# Reading an antibody interface with SpoVG

The target is the septation regulator SpoVG from Eubacteriales.

Target sequence: MTITDIKIRKLIDEGKVRAVVSVTFDDSLVCHDIRVIAGEQREFIATPSRRTSDGTFIDIVHPINSAFRTFLEESVLKAYHEELDRRSQQQAPGE

Starting antibody Fv, numbered sequentially along each chain: VH: DVQLQESGPGLVKPSQSLSLTCSVTGYSITGGRSWNWIRQFPGNKLEWMGYIVSKRYIAYNPSLKNRVSITRDTSKNQFFLKLNSVTAEDTARYYCTRLDRALDYWGQGTLVTVSA VL: DIVMTQSQKFMSTSVGDRVSITCKASQNVFAQVAWYQQKPGQSPKLLIYSASNRHTGVPDRFTGSGSGTDFTLTINNMKSEDLADYFCQQYHINSTTFGAGTKLELK

Here is the predicted structure of the unmutated complex.
Amino acid sequence: MTITDIKIRKLIDEGKVRAVVSVTFDDSLVCHDIRVIAGEQREFIATPSRRTSDGTFIDIVHPINSAFRTFLEESVLKAYHEELDRRSQQQAPGE
Amino acid sequence: DVQLQESGPGLVKPSQSLSLTCSVTGYSITGGRSWNWIRQFPGNKLEWMGYIVSKRYIAYNPSLKNRVSITRDTSKNQFFLKLNSVTAEDTARYYCTRLDRALDYWGQGTLVTVSA
Amino acid sequence: DIVMTQSQKFMSTSVGDRVSITCKASQNVFAQVAWYQQKPGQSPKLLIYSASNRHTGVPDRFTGSGSGTDFTLTINNMKSEDLADYFCQQYHINSTTFGAGTKLELK
């Protein structure tokens, strides 16, 4: 299983959520609503979850091993920074 | 058509710093890709040195992390390699490359010799 | 660190042969493997990405296969222009590594 496309659906300027992302696996399955989160020490991703009737949250789609979790997170974060850089070229000169 | 070209001194003295420039034409270095430095030693071994996406997103080979820095100048469409404290073991052909799924465009490479 | 092992440094072959070059990863890299061809005096050229996808312009006689730890580059109907060094590369995590290469030679 591999990642075949990453789309930054929305960039968010304020708060802890910085992007909403869709990831396509093997040109066959898309996972929507992966989010880039600005943590206190690093950026990370949150996978889709839903609220249950008792008020807790459960993951809808998530990695089940650490190797794939690392791969997914780094792939999404890299794509997020690529999109930030692309957008900065359209608005202002780069670094 | 995308083209990458390395430039810089071909001879560097031990303990000094190696500095190289990659000039990119036909594609903006801010166009949503990562920009890599790869070196090839005598005997053909390839080693990834690091990449830059932006000032805020840079990755280095852990074996080189205290010696290597990668920067860019977006107004010139160039990115740079600096390798500090070189020894003869840093003698290699240095390539700049673009990553798009894999390393799809390579410069011609430049030979850097570290010798007294 | 993920070690990519190409166990054969040299392979003897003939024009028209089917040639298989192997690469083994020291741990699971999923399908995050690329293959490169390098001829003397030239830069490496991308052949295969994501273990099995041909890069644009690569002849269909080149095929890649495998996942996890075991990967193969196959050249069907070997041509004289295919005599070169071949490298595998994992790019699973930010610390990418290459195999030591396999040189194809004429018998």
């Amino acid at each position: 299983m591999t990642i075949t496309d990453i789309k930054i659906r929305k960039l968010i300027d304020e708060g802890k959520v910085r992007a909403v992302v869709s990831v396509t696996f093997d040109d066959s399955l898309v996972c929507h609503d992966i989010r880039v989160i600005a943590g206190e020490q690093r950026e990370f991703i949150a996978t889709p979850s839903r609220r249950t009737s008792d008020g807790t949250f459960i993951d809808i789609v998530h990695p089940i091993n650490s190797a794939f979790r690392t791969f997914l997170e780094e792939s999404v974060l890299k794509a997020y920074h690529e999109e930030l850089d692309r957008r900065s070229q359209q608005q202002a000169p780069g670094e | 058509d995308v083209q990458l070209q390395e430039s810089g001194p071909g001879l560097v003295k031990p303990s000094q710093s190696l500095s190289l420039t990659c000039s990119v034409t036909g594609y903006s270095i801010t166009g949503g890709r990562s920009w890599n430095w790869i070196r090839q030693f005598p005997g053909n071994k390839l080693e990834w040195m690091g990449y830059i996406v932006s000032k805020r997103y840079i990755a280095y080979n852990p074996s080189l992390k205290n010696r290597v820095s990668i920067t860019r100048d977006t107004s010139k469409n160039q990115f740079f390699l600096k390798l500090n404290s070189v020894t003869a073991e840093d003698t290699a052909r240095y390539y700049c490359t673009r990553l798009d799924r894999a390393l799809d465009y390579w410069g011609q490479g430049t030979l850097v010799t570290v010798s007294a | 660190d993920i070690v990519m092992t190409q166990s054969q440094k040299f392979m003897s072959t003939s024009v028209g042969d089917r040639v298989s070059i192997t690469c083994k990863a020291s741990q699971n890299v999923f399908a995050q493997v690329a293959w490169y061809q390098q001829k003397p005096g030239q830069s490496p050229k991308l052949l295969i990405y994501s273990a099995s996808n041909r890069h644009t312009g690569v002849p269909d006689r080149f095929t890649g296969s495998g996942s996890g730890t075991d990967f193969t580059l196959t050249i069907n109907n070997m041509k004289s222009e295919d005599l070169a060094d071949y490298f595998c590369q994992q790019y699973h995590i930010n610390s990418t590594t290459f195999g030591a290469g396999t040189k194809l030679e004429l018998k």

All structures and outcomes here are computed predictions, and none has been tested experimentally.

## 1. What do VL F30Y and VL Y91H do?

VL F30, in CDR-L1, rests against target A67 and F68, while VL Y91, in CDR-L3, has no lasting contact. The pair is predicted to strengthen binding and becomes the current lead.

VL Y30 now meets target F68 and F71, VL H91 stays clear of the target, and VH R72 loses its salt bridge to target E95. Better aromatic packing is a plausible reason, though neither substitution is tested alone.

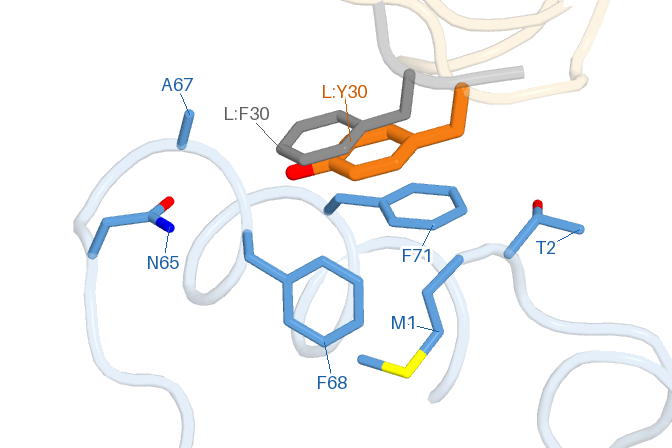
VL F30Y near target A67, F68 and F71, with the old side chain gray, the new one orange and target residues blue. Only one of the repeated predictions is pictured each time, with dashes for its possible hydrogen bonds; the discussion ignores those that don't recur across predictions.

## 2. How do VH G32A and VH L99A fare?

VH G32, in CDR-H1, hydrogen-bonds to target R86 through its backbone, and VH L99, in CDR-H3, grazes target K78. The calculation strongly disfavors this variant.

It yields no reliable binding geometry, so new contacts cannot be read. Glycine may permit a backbone shape that alanine resists, or trimming the leucine may unsettle CDR-H3.

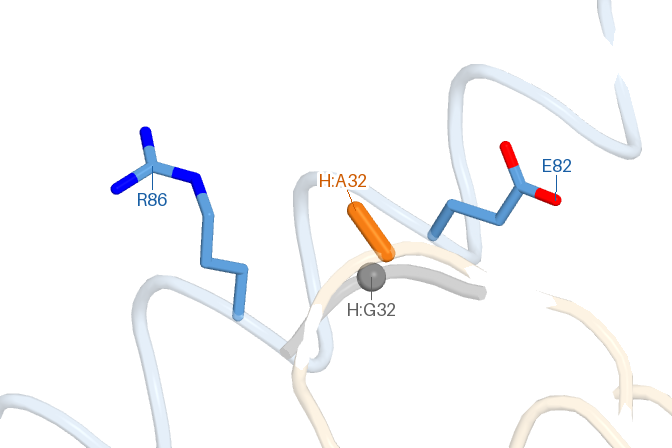
VH G32A beside target E82 and R86.

## 3. What about VH T30Y with VH G32Y?

In CDR-H1, VH T30 contacts target D85 and hydrogen-bonds to Q89, while VH G32 bonds to R86. Predicted binding falls sharply.

The antibody finds no convincing placement. Two large rings may crowd a loop that runs close to the target's helix.

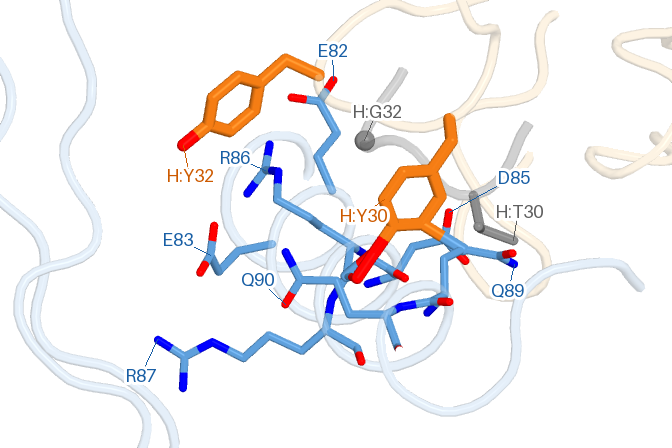
VH T30Y and G32Y near target D85, R86 and Q89.

## 4. Where do VH S54D and VL H92P lead?

VH S54, in CDR-H2, brushes target H81 and D85, and VL H92, in CDR-L3, lies against target F71. This variant ranks far lower.

Its docking is uncertain. Aspartate could repel target D85, and proline could distort CDR-L3.

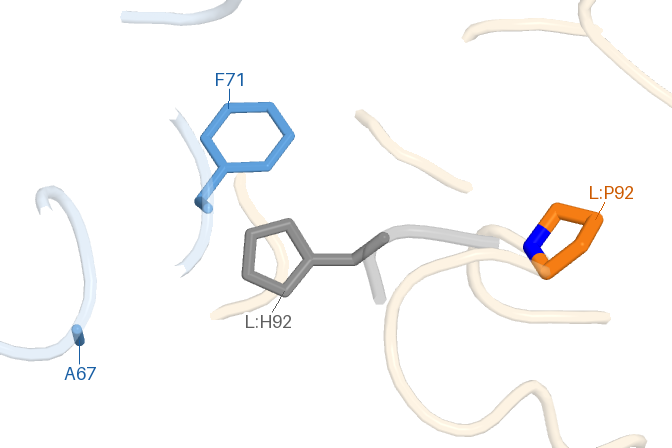
VL H92P near target A67 and F71, overlaid on the earlier pose.

## 5. What happens with VH G32S and VH Y57S?

VH G32 holds the backbone bond to target R86, and VH Y57, in CDR-H2, spreads across target L77, K78 and H81. The pair is predicted to be highly deleterious.

No dependable complex emerges. Serine cannot cover the surface a tyrosine does, although losing the glycine could matter just as much.

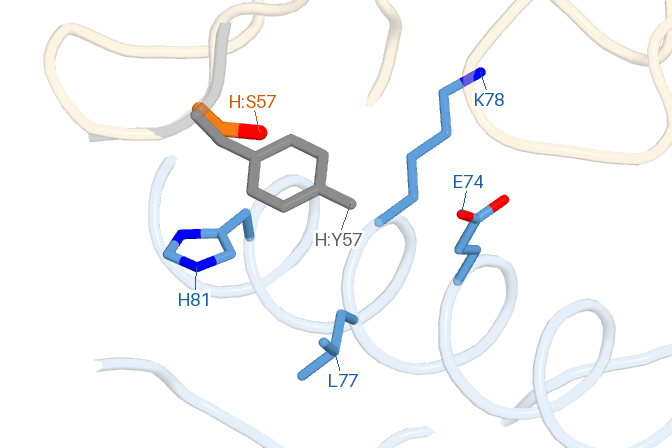
VH Y57S near target L77, K78 and H81, overlaid on the earlier pose.

## 6. How does VH R33N combine with VH S54N?

VH R33, in CDR-H1, sits near the similarly positive target R86, and VH S54 skims H81 and D85. Together the substitutions are predicted to weaken binding greatly.

The binding mode is unresolved. Any relief of charge repulsion seems outweighed, perhaps because position 54 has little room for asparagine.

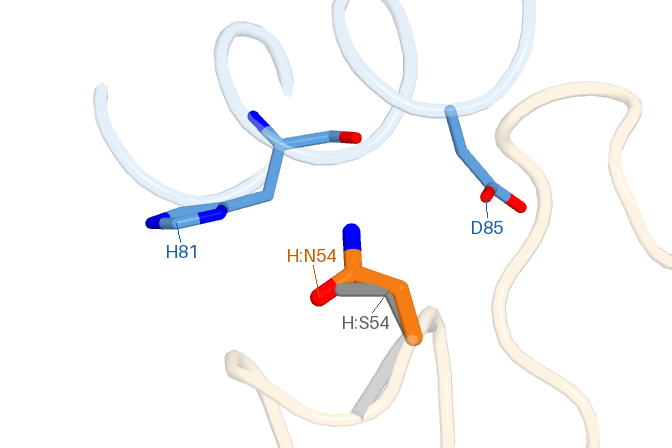
VH S54N near target H81 and D85, overlaid on the earlier pose.

## 7. What follows from VH V53L and VH R56T?

Both sit in CDR-H2, where VH V53 nestles against target H81 and E82 and VH R56 leans on H81. The variant lands far below the current lead.

There is no trustworthy pose to inspect. Leucine may overfill the valine's space, while threonine probably lacks arginine's reach.

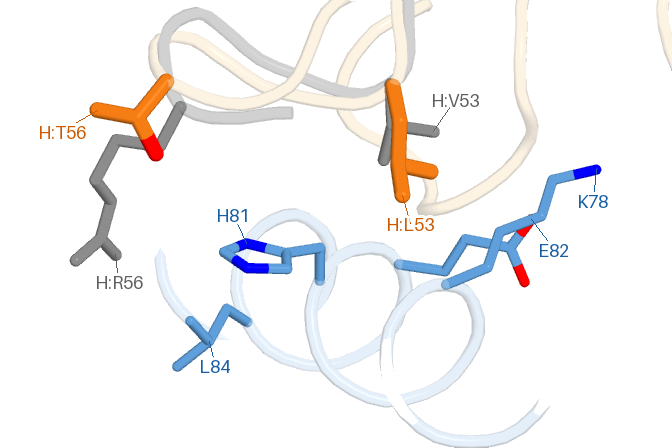
VH V53L and R56T near target K78, H81 and E82, overlaid on the earlier pose.

## 8. How are VH G32W and VL Q32T received?

VH G32 bonds to target R86, while VL Q32, in CDR-L1, hydrogen-bonds to target T2 and touches F71. This combination is heavily disfavored by the calculation.

The interface is left undefined. Tryptophan is a likely misfit in a glycine's place, and threonine may be too short to keep the glutamine's contacts.

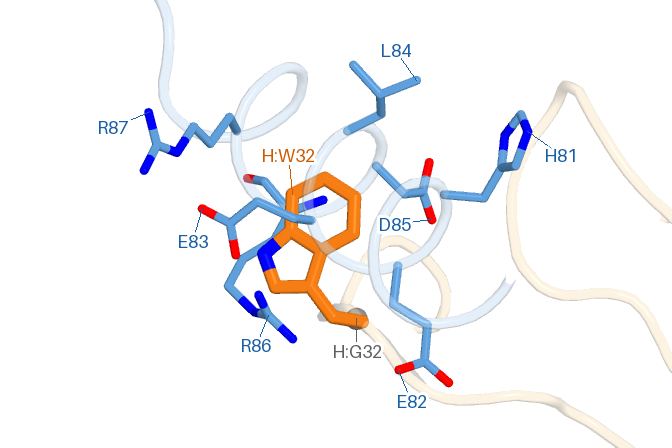
VH G32W near target E82, D85 and R86, overlaid on the earlier pose.

## 9. What comes of VH G31H and VH Y51D?

VH G31, in CDR-H1, only brushes target R86 and Q89, and VH Y51, in CDR-H2, lies against target K78. The pair is predicted to diminish binding severely.

No credible arrangement appears. Aspartate might seem a natural partner for lysine, but a ring against the lysine's carbon chain may matter more. The histidine could also be responsible.

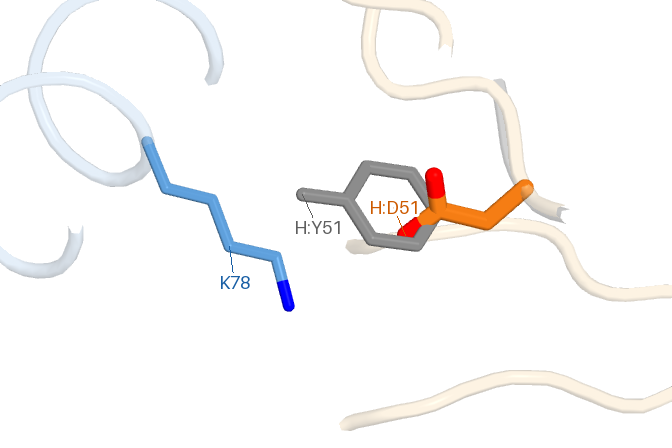
VH Y51D beside target K78, overlaid on the earlier pose.

## 10. What is the effect of VH R56K with VL A31R?

VH R56 contacts target H81, and VL A31, in CDR-L1, sits against target T2. The variant ranks much lower.

Its placement is unreliable. Lysine keeps the charge but loses arginine's flat tip, and a long side chain may not fit beside T2.

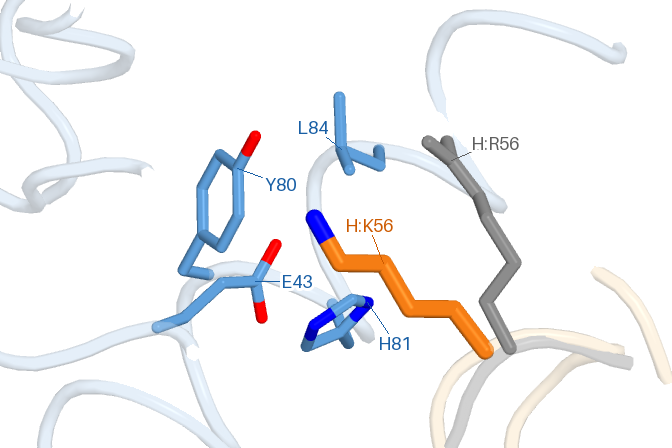
VH R56K near target E43 and H81, overlaid on the earlier pose.

## 11. How do VH R33E and VH S34I play out?

VH R33 is close to target R86, and its CDR-H1 neighbor S34 hydrogen-bonds to target K78. The predicted effect is strongly deleterious.

The model settles on no clear complex. Glutamate could attract R86 but also repel nearby target E82, and isoleucine has no hydroxyl to offer K78.

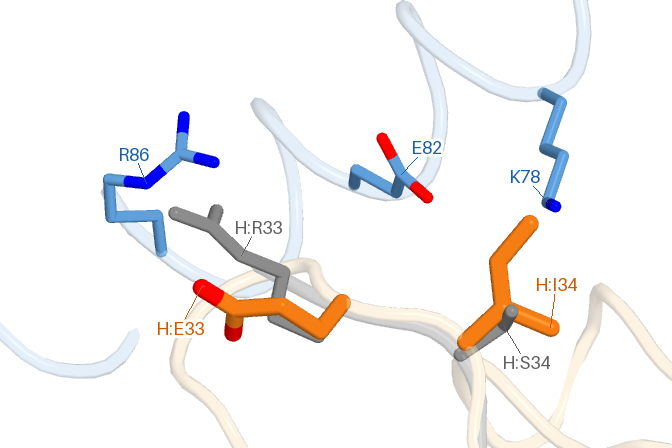
VH R33E and S34I near target K78, E82 and R86, overlaid on the earlier pose.

## 12. What do VH G31I and VH G32E bring?

VH G31 lightly touches target R86 and Q89, and VH G32 makes the backbone bond to R86. Binding is predicted to weaken drastically.

The docking is again doubtful. Every replacement of G32 so far, small or large, accompanies a steep drop, suggesting a need for glycine, though each comes with another substitution.

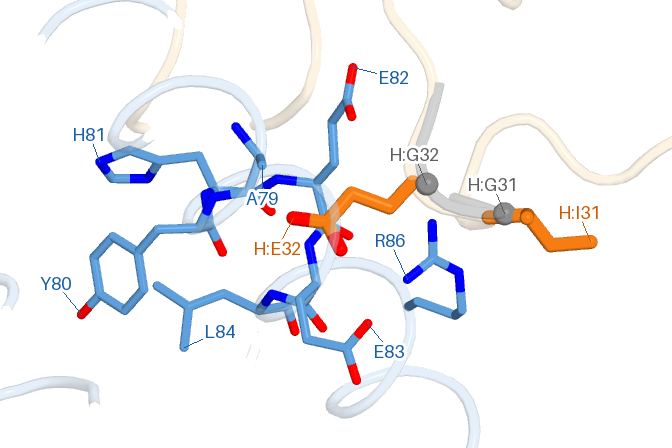
VH G32E and G31I near target E82 and R86, overlaid on the earlier pose.

## 13. How does VH S34Y pair with VL I93E?

VH S34 hydrogen-bonds to target K78, and VL I93, in CDR-L3, grazes target E74. The calculation disfavors the pair by a wide margin.

No firm pose results. Tyrosine, like isoleucine, may be too bulky at position 34, and glutamate would bring a like charge toward E74.

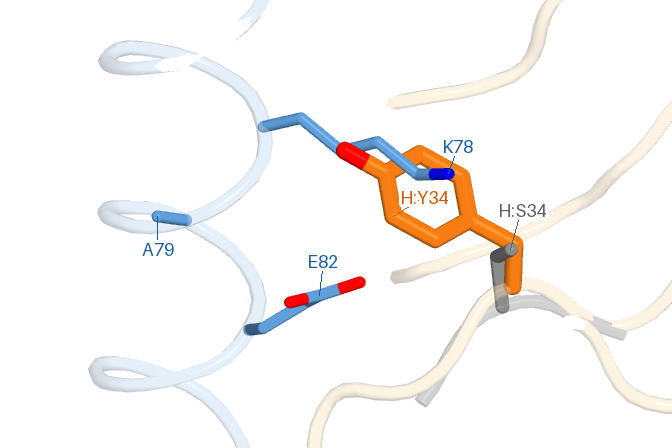
VH S34Y near target K78 and E82, overlaid on the earlier pose.

## 14. What changes with VH S54G and VL N94K?

VH S54 skims target H81 and D85, and VL N94, in CDR-L3, just reaches target E74. The pair is predicted to be beneficial and is carried forward as the current lead.

VL K94 forms a salt bridge with E74, while VH G54 still brushes D85. VH V53 gains contact with target K78, and VL Y30 trades target F68 for a hydrogen bond to the M1 backbone. VL Q32 lets go of T2 and F71. The charge pairing, a more flexible CDR-H2, or both could explain the gain.

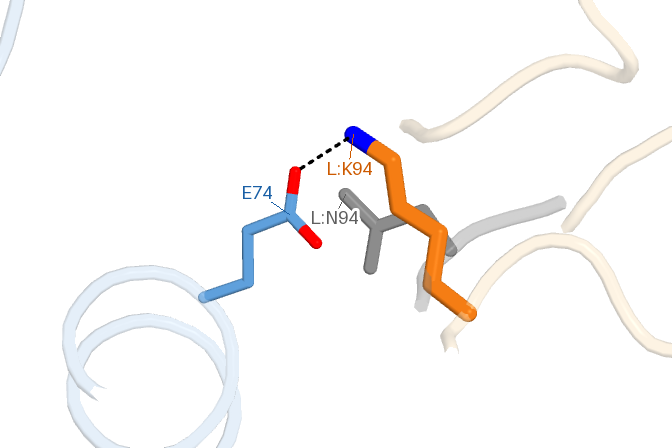
VL N94K beside target E74.

## 15. What do VL H92L and VL K94N add up to?

VL H92 rests on target F71, and VL K94 makes the salt bridge to E74. The variant is predicted to be neutral, so the current lead stays.

VL L92 keeps the F71 contact, and N94 hydrogen-bonds to E74. VL Y30 swaps target M1 and T2 for F68, VL Q32 regains T2 and F71, and VH G32 loses its bond to R86. Hydrogen bonds may stand in for the salt bridge, or the leucine may offset its loss.

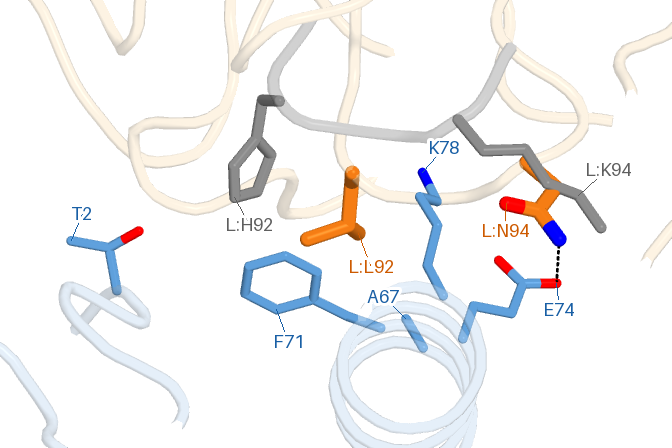
VL K94N and H92L near target F71 and E74.

## 16. Where do VH G31D and VH Y57R leave things?

VH G31 grazes target R86 and Q89, and VH Y57 covers L77, K78 and H81. A large loss of binding is predicted.

The complex cannot be placed with confidence. Like serine, arginine removes the aromatic ring at position 57, and it could also repel K78. Position 31 may separately need its glycine.

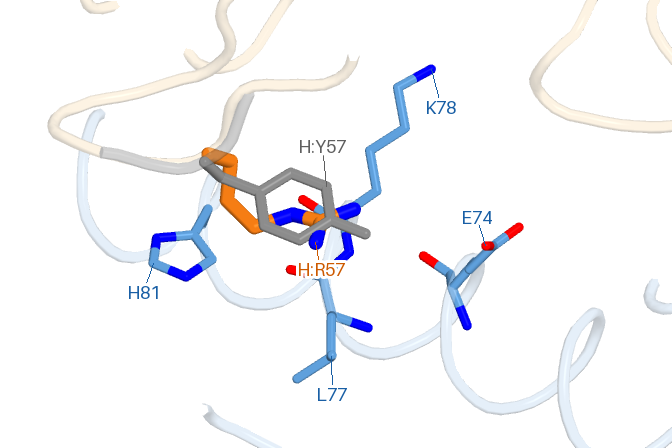
VH Y57R near target L77, K78 and H81, overlaid on the earlier pose.

## 17. What results from VL H92L with VL I93N?

VL H92 lies against target F71, while VL I93 has no persistent contact in the current lead. The pair is predicted to boost binding greatly and takes over as the current lead.

VL L92 stays on F71, and N93 now contacts target E74. VH Y57 gains a hydrogen bond to E74, and VL Y30 moves from target M1 and T2 to F68 and F71. Leucine plausibly suits the hydrophobic ring, and asparagine the polar surroundings of E74. Since H92L also appears in a neutral variant, the gain may depend on N93 or on the combination with K94.

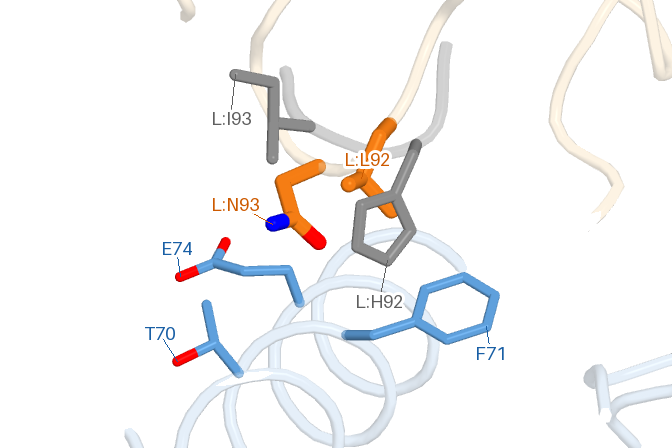
VL H92L and I93N near target T70, F71 and E74, with the old binder overlaid on the new pose.

## What the predictions favor against SpoVG

Variant 17 is the best overall, ranking far above the start with a confidently modelled interface. It carries VH S54G and VL F30Y, Y91H, H92L, I93N and N94K.

Final sequence: VH: DVQLQESGPGLVKPSQSLSLTCSVTGYSITGGRSWNWIRQFPGNKLEWMGYIVGKRYIAYNPSLKNRVSITRDTSKNQFFLKLNSVTAEDTARYYCTRLDRALDYWGQGTLVTVSA VL: DIVMTQSQKFMSTSVGDRVSITCKASQNVYAQVAWYQQKPGQSPKLLIYSASNRHTGVPDRFTGSGSGTDFTLTINNMKSEDLADYFCQQHLNKSTTFGAGTKLELK

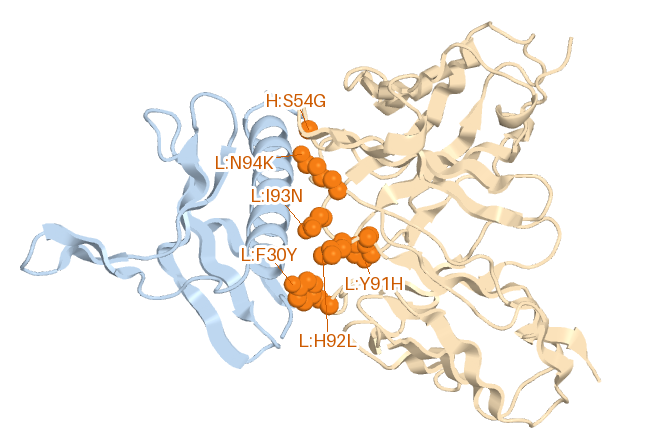
The final complex, with the target pale blue, the binder pale orange and side chains that differ from the start as orange spheres.

The predictions favor a binder that follows the target's helical surface from F68 to R86. Target F68 and F71 suit aromatic or hydrophobic partners, here VL Y30 and L92, with VL Q32 alongside and small VL A31 against target T2. Target E74 suits polar or positive neighbors, such as VL N93, VL K94 and the hydroxyl of VH Y57.

Further along, the rings of VH Y51 and Y57 and the compact VH V53 together cover target L77, K78, H81 and E82. VH R56 and framework R72 form salt bridges to target E43 and D85, while VH T30 and G32 meet R86 through their backbones.

The calculation favors keeping VH 31, 32 and 54 as glycine and VH 34 small and polar. It argues against removing the CDR-H2 rings, putting proline at VL 92, or placing acids beside target E74 and D85. Because every variant pairs two substitutions, these remain inferences about each position.